Engineer: The target is a bacterial carboxymuconolactone decarboxylase-like domain-containing protein, with this sequence: MANEEEDKRVRDYLDAMRKERGYLPASLAYAATKDIDFLEAYDKLYSASLSDGKAFPAKYRELVAAGILAFRGFDPAVYEHLKRALKLGATKQEALEAMEATIVAGGWPTLGAGLRALMRIEEEEKKEK

The starting binder is a nanobody, numbered sequentially rather than by an antibody scheme: QVQLVESGGGLVQPRGSLRLSCAASGFTSKIYNMSWYRQAPGKEREMVSTIRMDDGSTNYSDSVKGRFTISRDNAKNTVYLHMNSLKPEDTAVYYCNAYGGMLLPWGQGTQVTVSS

In silico complex, binder last:
């Protein structure tokens, strides 16, 4: 049965995702079990969008993504992308100003989502001390 | 299990050379991009060099351009950083990262120390 190889692809994909995030979204797990070929095709696009570019490094690409997600109101995703930007070398001031830059087009609710995520990150750092 | 392992660091004199390696293991999906980063004590991690695994195109930060060269060996899932004309300001822990879709977990890094 050829599904052993596909089952391994699915397990490895989900394992990598869990290691990066610390958890695994149920919708992603469902999609992987139904169409791993689609998710692997998406992976190439994901890398082209968010990895280090020719002129625009990954840390700032993550901040752009965080601003879009803040406009959509997806607080957990805003938090994840801001944390990733910081791990890639963005400063806290850069992250703050990236969220502030959304206010003219996105309104205060967009900035508010960004600020809530930054507050969560700051609280977690205080508890780690 | 998926892991990135950096190696090849050490103590070198100014204007010396080193070759760093980063191997990706336990990963069955394609790796699309690999980069070298470095972090000096008390500073933020910074990108040094990146390579696209499919076509081999590269990019470098201004601080290392002309001195460092990134290369790949797709058969070994490995990238290299050839560092020439090393300066004391190149002293840092060097990390690689990789995108096989999402960003893979960071490795432990390898220490490069350029004596002053």
């Amino acid at each position: 049965m050829a599904n052993e190889e596909e089952d391994k692809r699915v397990r490895d994909y989900l394992d990598a995702m869990r290691k990066e995030r610390g958890y695994l979204p149920a919708s992603l797990a469902y999609a992987a079990t139904k169409d791993i070929d689609f998710l692997e095709a998406y992976d190439k696009l994901y890398s082209a969008s968010l990895s280090d570019g020719k002129a625009f490094p990954a840390k700032y690409r993550e901040l752009v993504a965080a601003g879009i997600l803040a406009f959509r109101g997806f607080d957990p995703a805003v938090y994840e992308h801001l944390k990733r930007a910081l791990k890639l070398g963005a400063t806290k001031q850069e992250a703050l100003e990236a969220m502030e830059a959304t206010i003219v087009a996105g309104g205060w609710p967009t900035l508010g989502a960004g600020l809530r995520a930054l507050m969560r990150i700051e609280e977690e750092e205080k508890k780690e001390k | 299990q998926v892991q990135l392992v950096e190696s090849g660091g050490g103590l070198v004199q100014p204007r010396g050379s080193l070759r760093l390696s980063c191997a990706a293991s336990g990963f069955t999906s394609k790796i699309y991009n690999m980069s070298w980063y470095r972090q000096a004590p008390g500073k933020e991690r910074e990108m040094v060099s990146t390579i696209r695994m499919d076509d081999g195109s590269t990019n470098y930060s201004d601080s290392v351009k002309g001195r460092f060269t990134i290369s790949r060996d797709n058969a070994k899932n490995t990238v290299y950083l050839h560092m020439n004309s090393l300066k004391p300001e190149d002293t840092a822990v060097y990390y690689c990262n990789a995108y096989g879709g999402m960003l893979l977990p960071w490795g432990q890094g390898t220490q490069v120390t350029v004596s002053s």

Where does it sit?

Analyst: On a mostly helical surface. All structures and binding changes here are computational predictions, not observations. The binder's CDR1 residue Tyr32 lies against target Asp43, Lys44 and Ser47. In CDR3, Tyr99 meets target Ser47, Leu50 and Ser51, and Met102 touches target Arg21 and Tyr46. Binder Ser35 and Tyr37 hydrogen-bond to Asp52 in a target loop, while framework Trp106 rests on target Leu88.

Engineer: Should the mutant with Ser29Asp, Tyr32His, Asn59Glu and Asn97Arg be considered a gain-of-binding variant?

Analyst: No, it is predicted to lose a great deal of binding. Binder Tyr32 hydrogen-bonds to the backbone of target Glu40, and Asn59 in CDR2 to the backbone of target Gly53 and Lys54. Binder Ser29 has no steady contact, and Asn97 only grazes the target. The mutant cannot be placed reliably. A shorter ring at 32 and several new charges may disrupt the fit, but their effects cannot be separated.

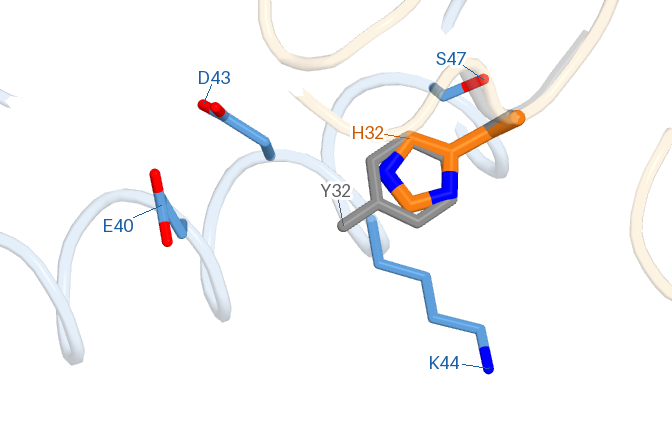
Tyr32His is laid onto the earlier pose near target Glu40, Asp43, Lys44 and Ser47, with the old side chain gray, the new one orange and target residues blue. These views use one predicted model apiece and draw its polar contacts as dashes; the discussion ignores those that don't recur across predictions.

Engineer: Is Tyr99Leu favourable or unfavourable for binding?

Analyst: Strongly unfavourable, by prediction. The binder's tyrosine lies along target Ser47, Leu50 and Ser51 and hydrogen-bonds to the Leu50 backbone. With leucine, no dependable pose emerges. Leucine is shorter and has no polar tip, so I infer that hydrophobic bulk alone is insufficient here.

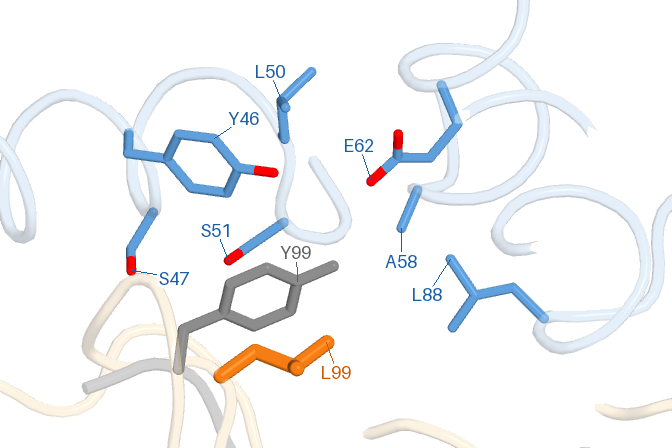
Tyr99Leu is shown with target Ser47, Leu50, Ser51 and Glu62.

Engineer: Do Phe27Asp, Thr28Glu, Tyr32Glu and Gly101Trp together improve binding?

Analyst: No, they make predicted binding far worse, and leave the pose uncertain. Binder Phe27 has no steady contact, but Thr28 touches target Asp12 and Tyr32 lies by target Glu40 and Asp43, so the new acids could be repelled. Tryptophan may also crowd the target helix that binder Gly101 skims. Either could contribute.

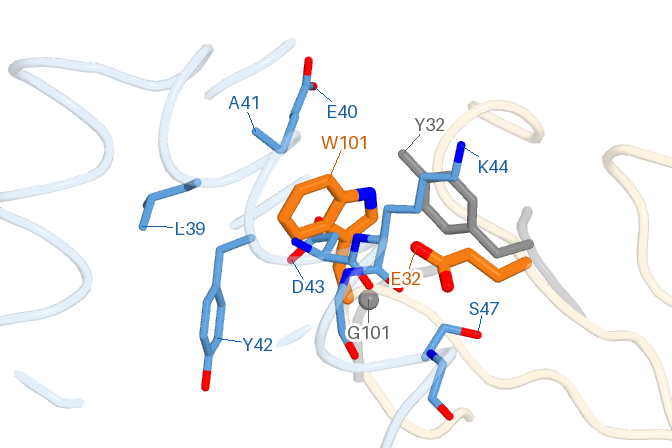
Gly101Trp and Tyr32Glu are laid onto the earlier pose beside target Glu40, Asp43, Lys44 and Ser47.

Engineer: My colleague thinks the mutant with Lys30Arg and Ser57Tyr binds more poorly than the best design so far. Is that true?

Analyst: No, it is predicted to bind more strongly, and both swaps are carried forward. Binder position 30 has no steady contact before or after. In CDR2, Tyr57 reaches target Lys54, which serine does not, and an aromatic ring suits lysine's long carbon chain. Elsewhere, binder Tyr99 gains a hydrogen bond to target Glu62 and Phe27 settles against target Asp12, while binder Tyr32 trades target Asp43 for Ala48 and Asn59 stops packing against target Lys54. Neither swap can take sole credit.

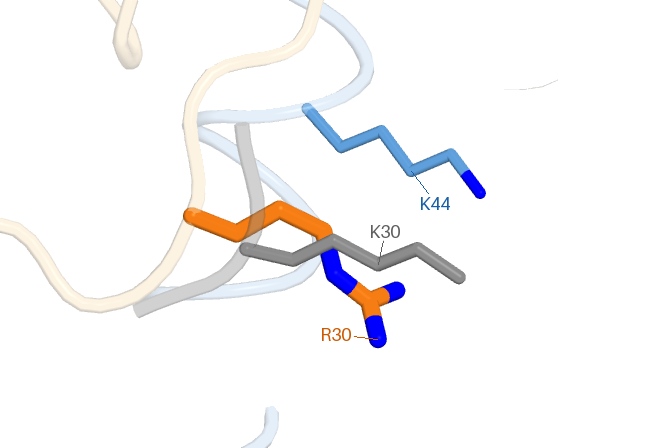
Lys30Arg is shown with target Lys44.

Engineer: Is Gly101Arg likely to hurt the interaction?

Analyst: Yes, the prediction is that it does. In the best design so far, the backbone of binder Gly101 hydrogen-bonds to target Ser47. With arginine, the placement becomes unreliable. This part of CDR3 may need glycine's small size or flexibility to approach the helix.

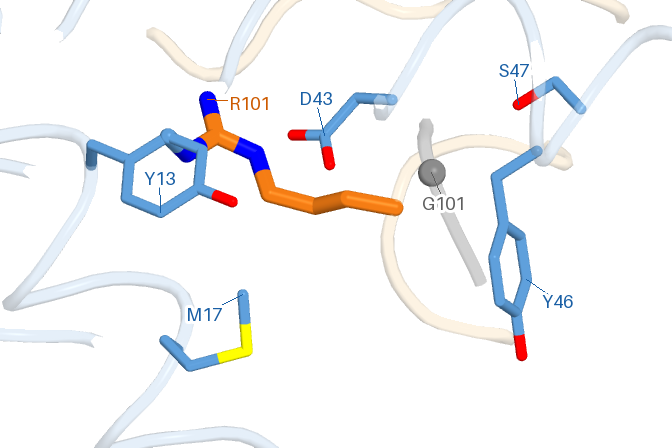
Gly101Arg is shown near target Asp43, Tyr46 and Ser47.

Engineer: Do Asn33Glu and Tyr57Ser make a gain-of-binding variant?

Analyst: No, the predicted loss is large, with no clear pose. Binder Asn33 lightly touches target Ser51 and Asp52, so glutamate would bring acid close to acid. Returning 57 to serine also removes the ring from target Lys54. The starting design manages with that serine, which makes me suspect the glutamate, though it is not tested alone.

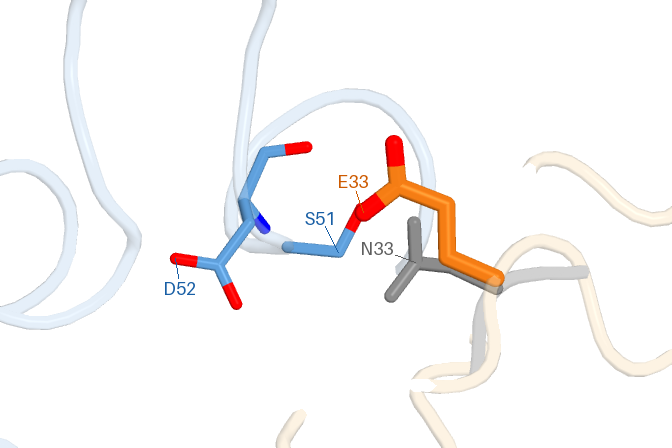
Asn33Glu is laid onto the earlier pose beside target Ser51 and Asp52.

Engineer: Is Tyr32Val with Tyr99His favourable or unfavourable?

Analyst: Very unfavourable in the model. Binder Tyr32 covers target Lys44, Ser47 and Ala48, while Tyr99 reaches target Ala58 and Glu62. The mutant has no trustworthy pose. Valine probably covers less of the helix, and histidine, although polar, may fall short of the target's glutamate.

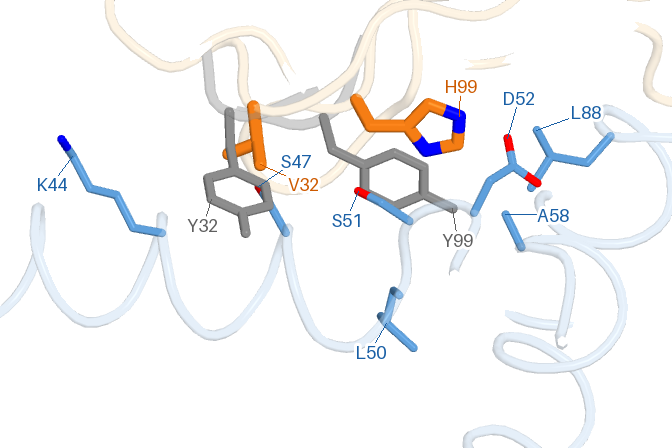
Tyr99His and Tyr32Val are shown with target Lys44, Ser47, Leu50 and Ser51.

Engineer: Does combining Arg30Phe, Asn33Arg, Thr50Ala and Tyr57His improve binding?

Analyst: No, computed binding is much worse. Binder Arg30 has no steady partner, Asn33 and Thr50 sit by target Asp52, and Tyr57 leans on target Lys54. Arginine at 33 might seem to complement the aspartate, but no convincing pose results. It may be too bulky, or the smaller residues at 50 and 57 may give up useful packing.

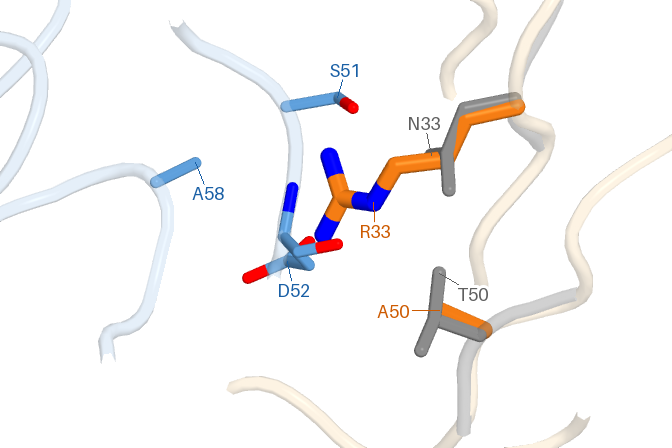
Asn33Arg and Thr50Ala are laid onto the earlier pose near target Ser51, Asp52 and Ala58.

Engineer: My colleague expects weaker binding from Ser35Gly, Asp54Ser, Tyr99Pro and Leu104Phe together. Do you agree?

Analyst: Yes, the prediction supports your colleague. Binder Ser35 hydrogen-bonds to target Asp52 and Tyr99 to target Glu62, and neither replacement side chain can do that. Proline could also distort CDR3. Binder Asp54 only brushes target Lys44, and Leu104 touches target Glu20. With the new pose unresolved, the loss cannot be assigned to one swap.

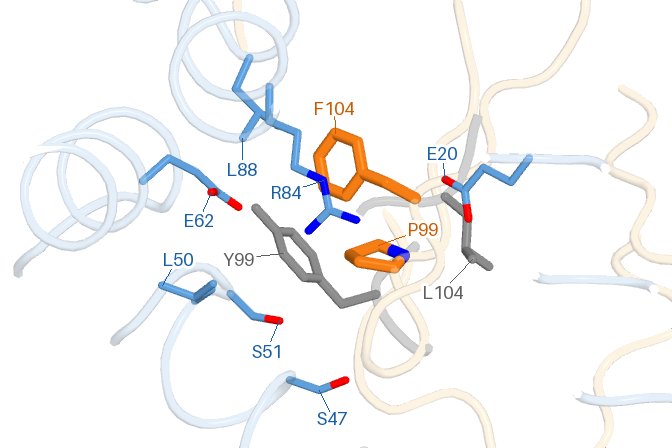
Tyr99Pro and Leu104Phe are shown with target Glu20, Leu50, Glu62, Arg84 and Leu88.

Engineer: Are Tyr57Asp and Tyr99Asp together likely to hurt?

Analyst: Yes, severely, according to the model, which finds no reliable placement. Aspartate at 57 could in principle attract target Lys54, but it lacks the ring's packing surface. At 99, a short acid replaces the hydrogen-bond donor facing target Glu62, which looks like a mismatch in both length and charge.

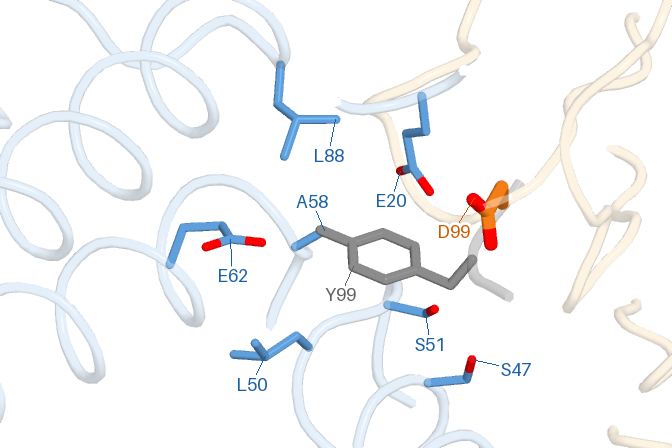
Tyr99Asp is shown with target Ser47, Leu50, Ala58 and Glu62.

Engineer: Should Tyr99Arg be considered a gain-of-binding variant?

Analyst: Yes, the predicted gain is large, and this becomes the best design so far. Tyrosine's hydrogen bond to target Glu62 gives way to a salt bridge, and the arginine packs against target Tyr46 and Ser47. Nearby target Arg84 shares its charge, apparently at a tolerable cost. Binder Met102 also gains contact with target Met17 and Tyr42 while leaving Glu20, and binder Leu103 leaves target Leu88. I infer that 99 needs a long side chain ending in a hydrogen-bond donor, preferably a positive one.

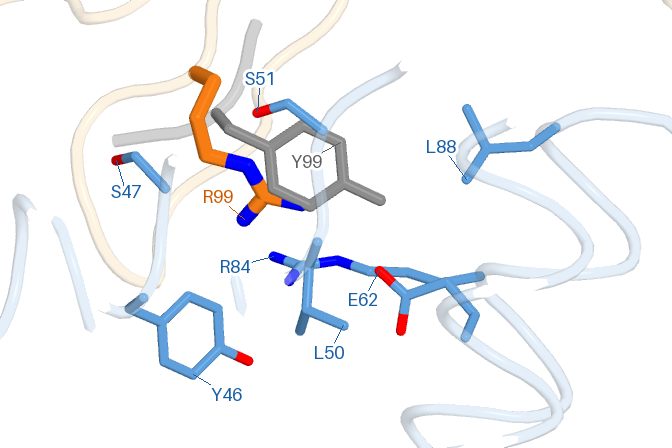
Tyr99Arg is shown with target Tyr46, Ser47, Glu62 and Arg84.

Engineer: Is the set Tyr32Leu, Thr50Ser, Arg99Asn and Gly101Asp favourable or unfavourable?

Analyst: It is predicted to be highly unfavourable, and its pose is undetermined. Asparagine cannot keep binder Arg99's salt bridge to target Glu62. Leucine replaces the ring lying on target Ser47, Ala48 and Ser51, and aspartate adds bulk where binder Gly101 approaches target Ser47. Binder Thr50 only grazes target Asp52, so the other swaps seem likelier causes.

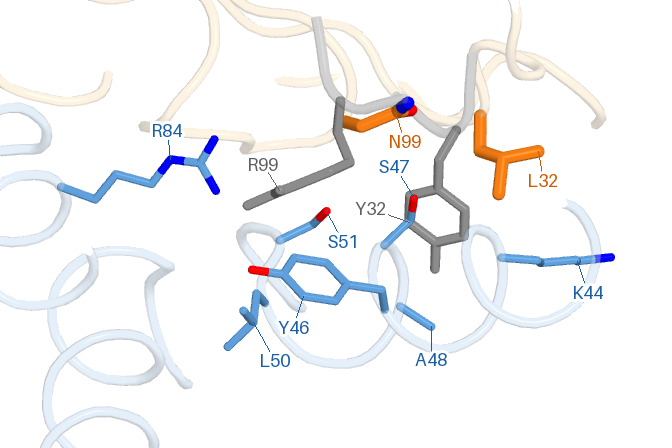
Arg99Asn and Tyr32Leu are laid onto the earlier pose near target Tyr46, Ser47, Ala48 and Ser51.

Engineer: Do Asn33Gln, Met53Ile, Asp54Glu and Gly100Leu improve binding?

Analyst: Yes, predicted binding improves, and all four are kept. In CDR2, binder Glu54 forms a salt bridge with target Lys44, which the shorter aspartate hardly reaches. The other contacts stay as they are: binder position 33 brushes target Ser51 and Asp52, 100 brushes target Ser47, and 53 has no steady partner. The salt bridge is a plausible explanation, but no mutant isolates it.

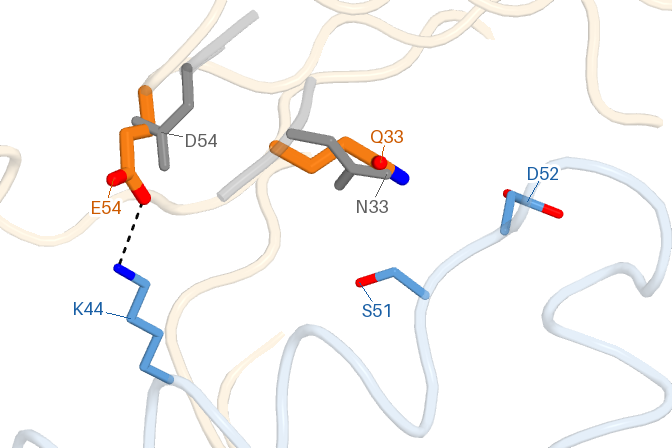
Asn33Gln and Asp54Glu are shown with target Lys44, Ser51 and Asp52.

Engineer: Is my colleague correct that Arg30Asn binds more poorly than the best design so far?

Analyst: No, predicted binding is comparable, and the arginine stays. In the current design, binder Arg30 forms a salt bridge with target Glu40 but also lies near target Arg9. Asparagine makes only faint contact with that glutamate. Losing the attraction and the repulsion together may roughly cancel out.

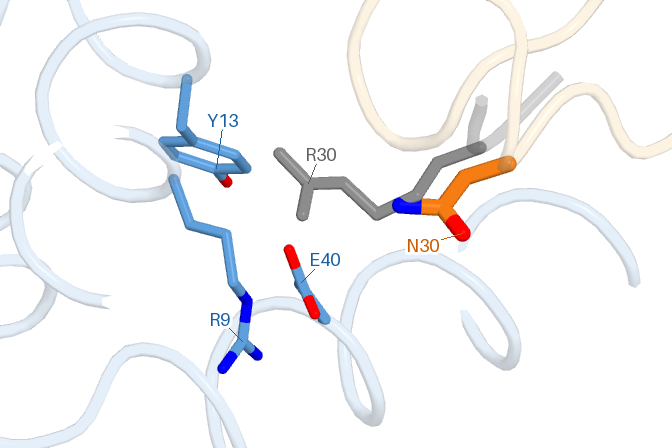
Arg30Asn is shown with target Arg9, Tyr13 and Glu40.

Engineer: Is Leu103Asp likely to hurt the interaction?

Analyst: Yes, it is expected to weaken binding. Leu103 in the binder's CDR3 rests on target Ala16, Met17 and Glu20. Aspartate keeps only the Glu20 contact, bringing like charges together, and binder Met102 loses target Tyr42. A new salt bridge from binder Arg30 to target Asp43 apparently fails to compensate. This patch seems to prefer a hydrophobic partner.

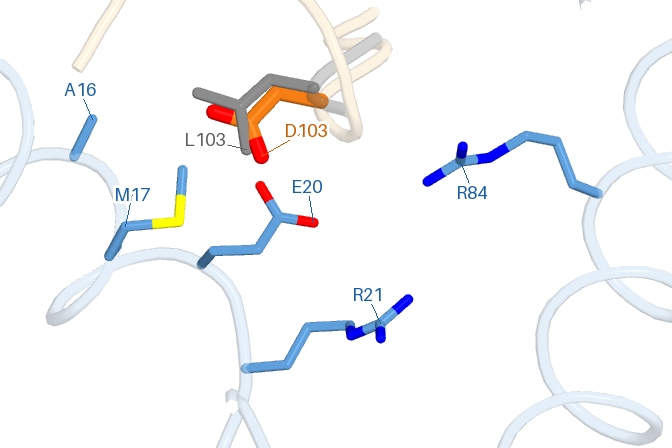
Leu103Asp is shown with target Ala16, Met17 and Glu20.

Engineer: Which design is best overall?

Analyst: The one carrying Lys30Arg, Asn33Gln, Met53Ile, Asp54Glu, Ser57Tyr, Tyr99Arg and Gly100Leu. It is predicted to bind far better than the start, with a confidently modelled interface: QVQLVESGGGLVQPRGSLRLSCAASGFTSRIYQMSWYRQAPGKEREMVSTIRIEDGYTNYSDSVKGRFTISRDNAKNTVYLHMNSLKPEDTAVYYCNARLGMLLPWGQGTQVTVSS

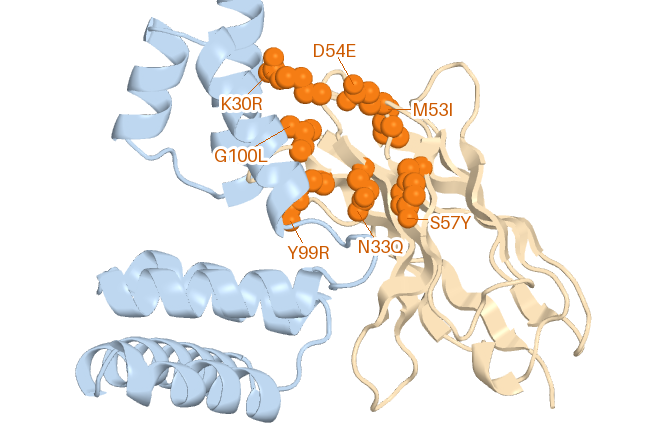
The final complex shows the target in pale blue, the binder in pale orange and the side chains that differ from the start as orange spheres.

Engineer: What does this target want from a binder?

Analyst: The predictions most clearly favour arginine at binder position 99, reaching target Glu62, along with glycine at 101 beside target Ser47 and a hydrophobic residue at 103 over target Ala16 and Met17. Binder Met102 extends that packing to target Leu28, Tyr42 and Tyr46, while Leu104 and Trp106 cover target Leu88 and Tyr37 hydrogen-bonds to target Asp52, though their individual contributions are untested.

With less certainty, since the swaps come in groups, the predictions favour tyrosine at binder position 32 along the helix, glutamate at 54 facing target Lys44, tyrosine at 57 against target Lys54, and a neutral polar residue at 33. Position 30 accepts either arginine or asparagine. They argue against shorter side chains at 99, bulk at 101, and acids facing the target's own acids, most clearly at binder position 103 beside target Glu20.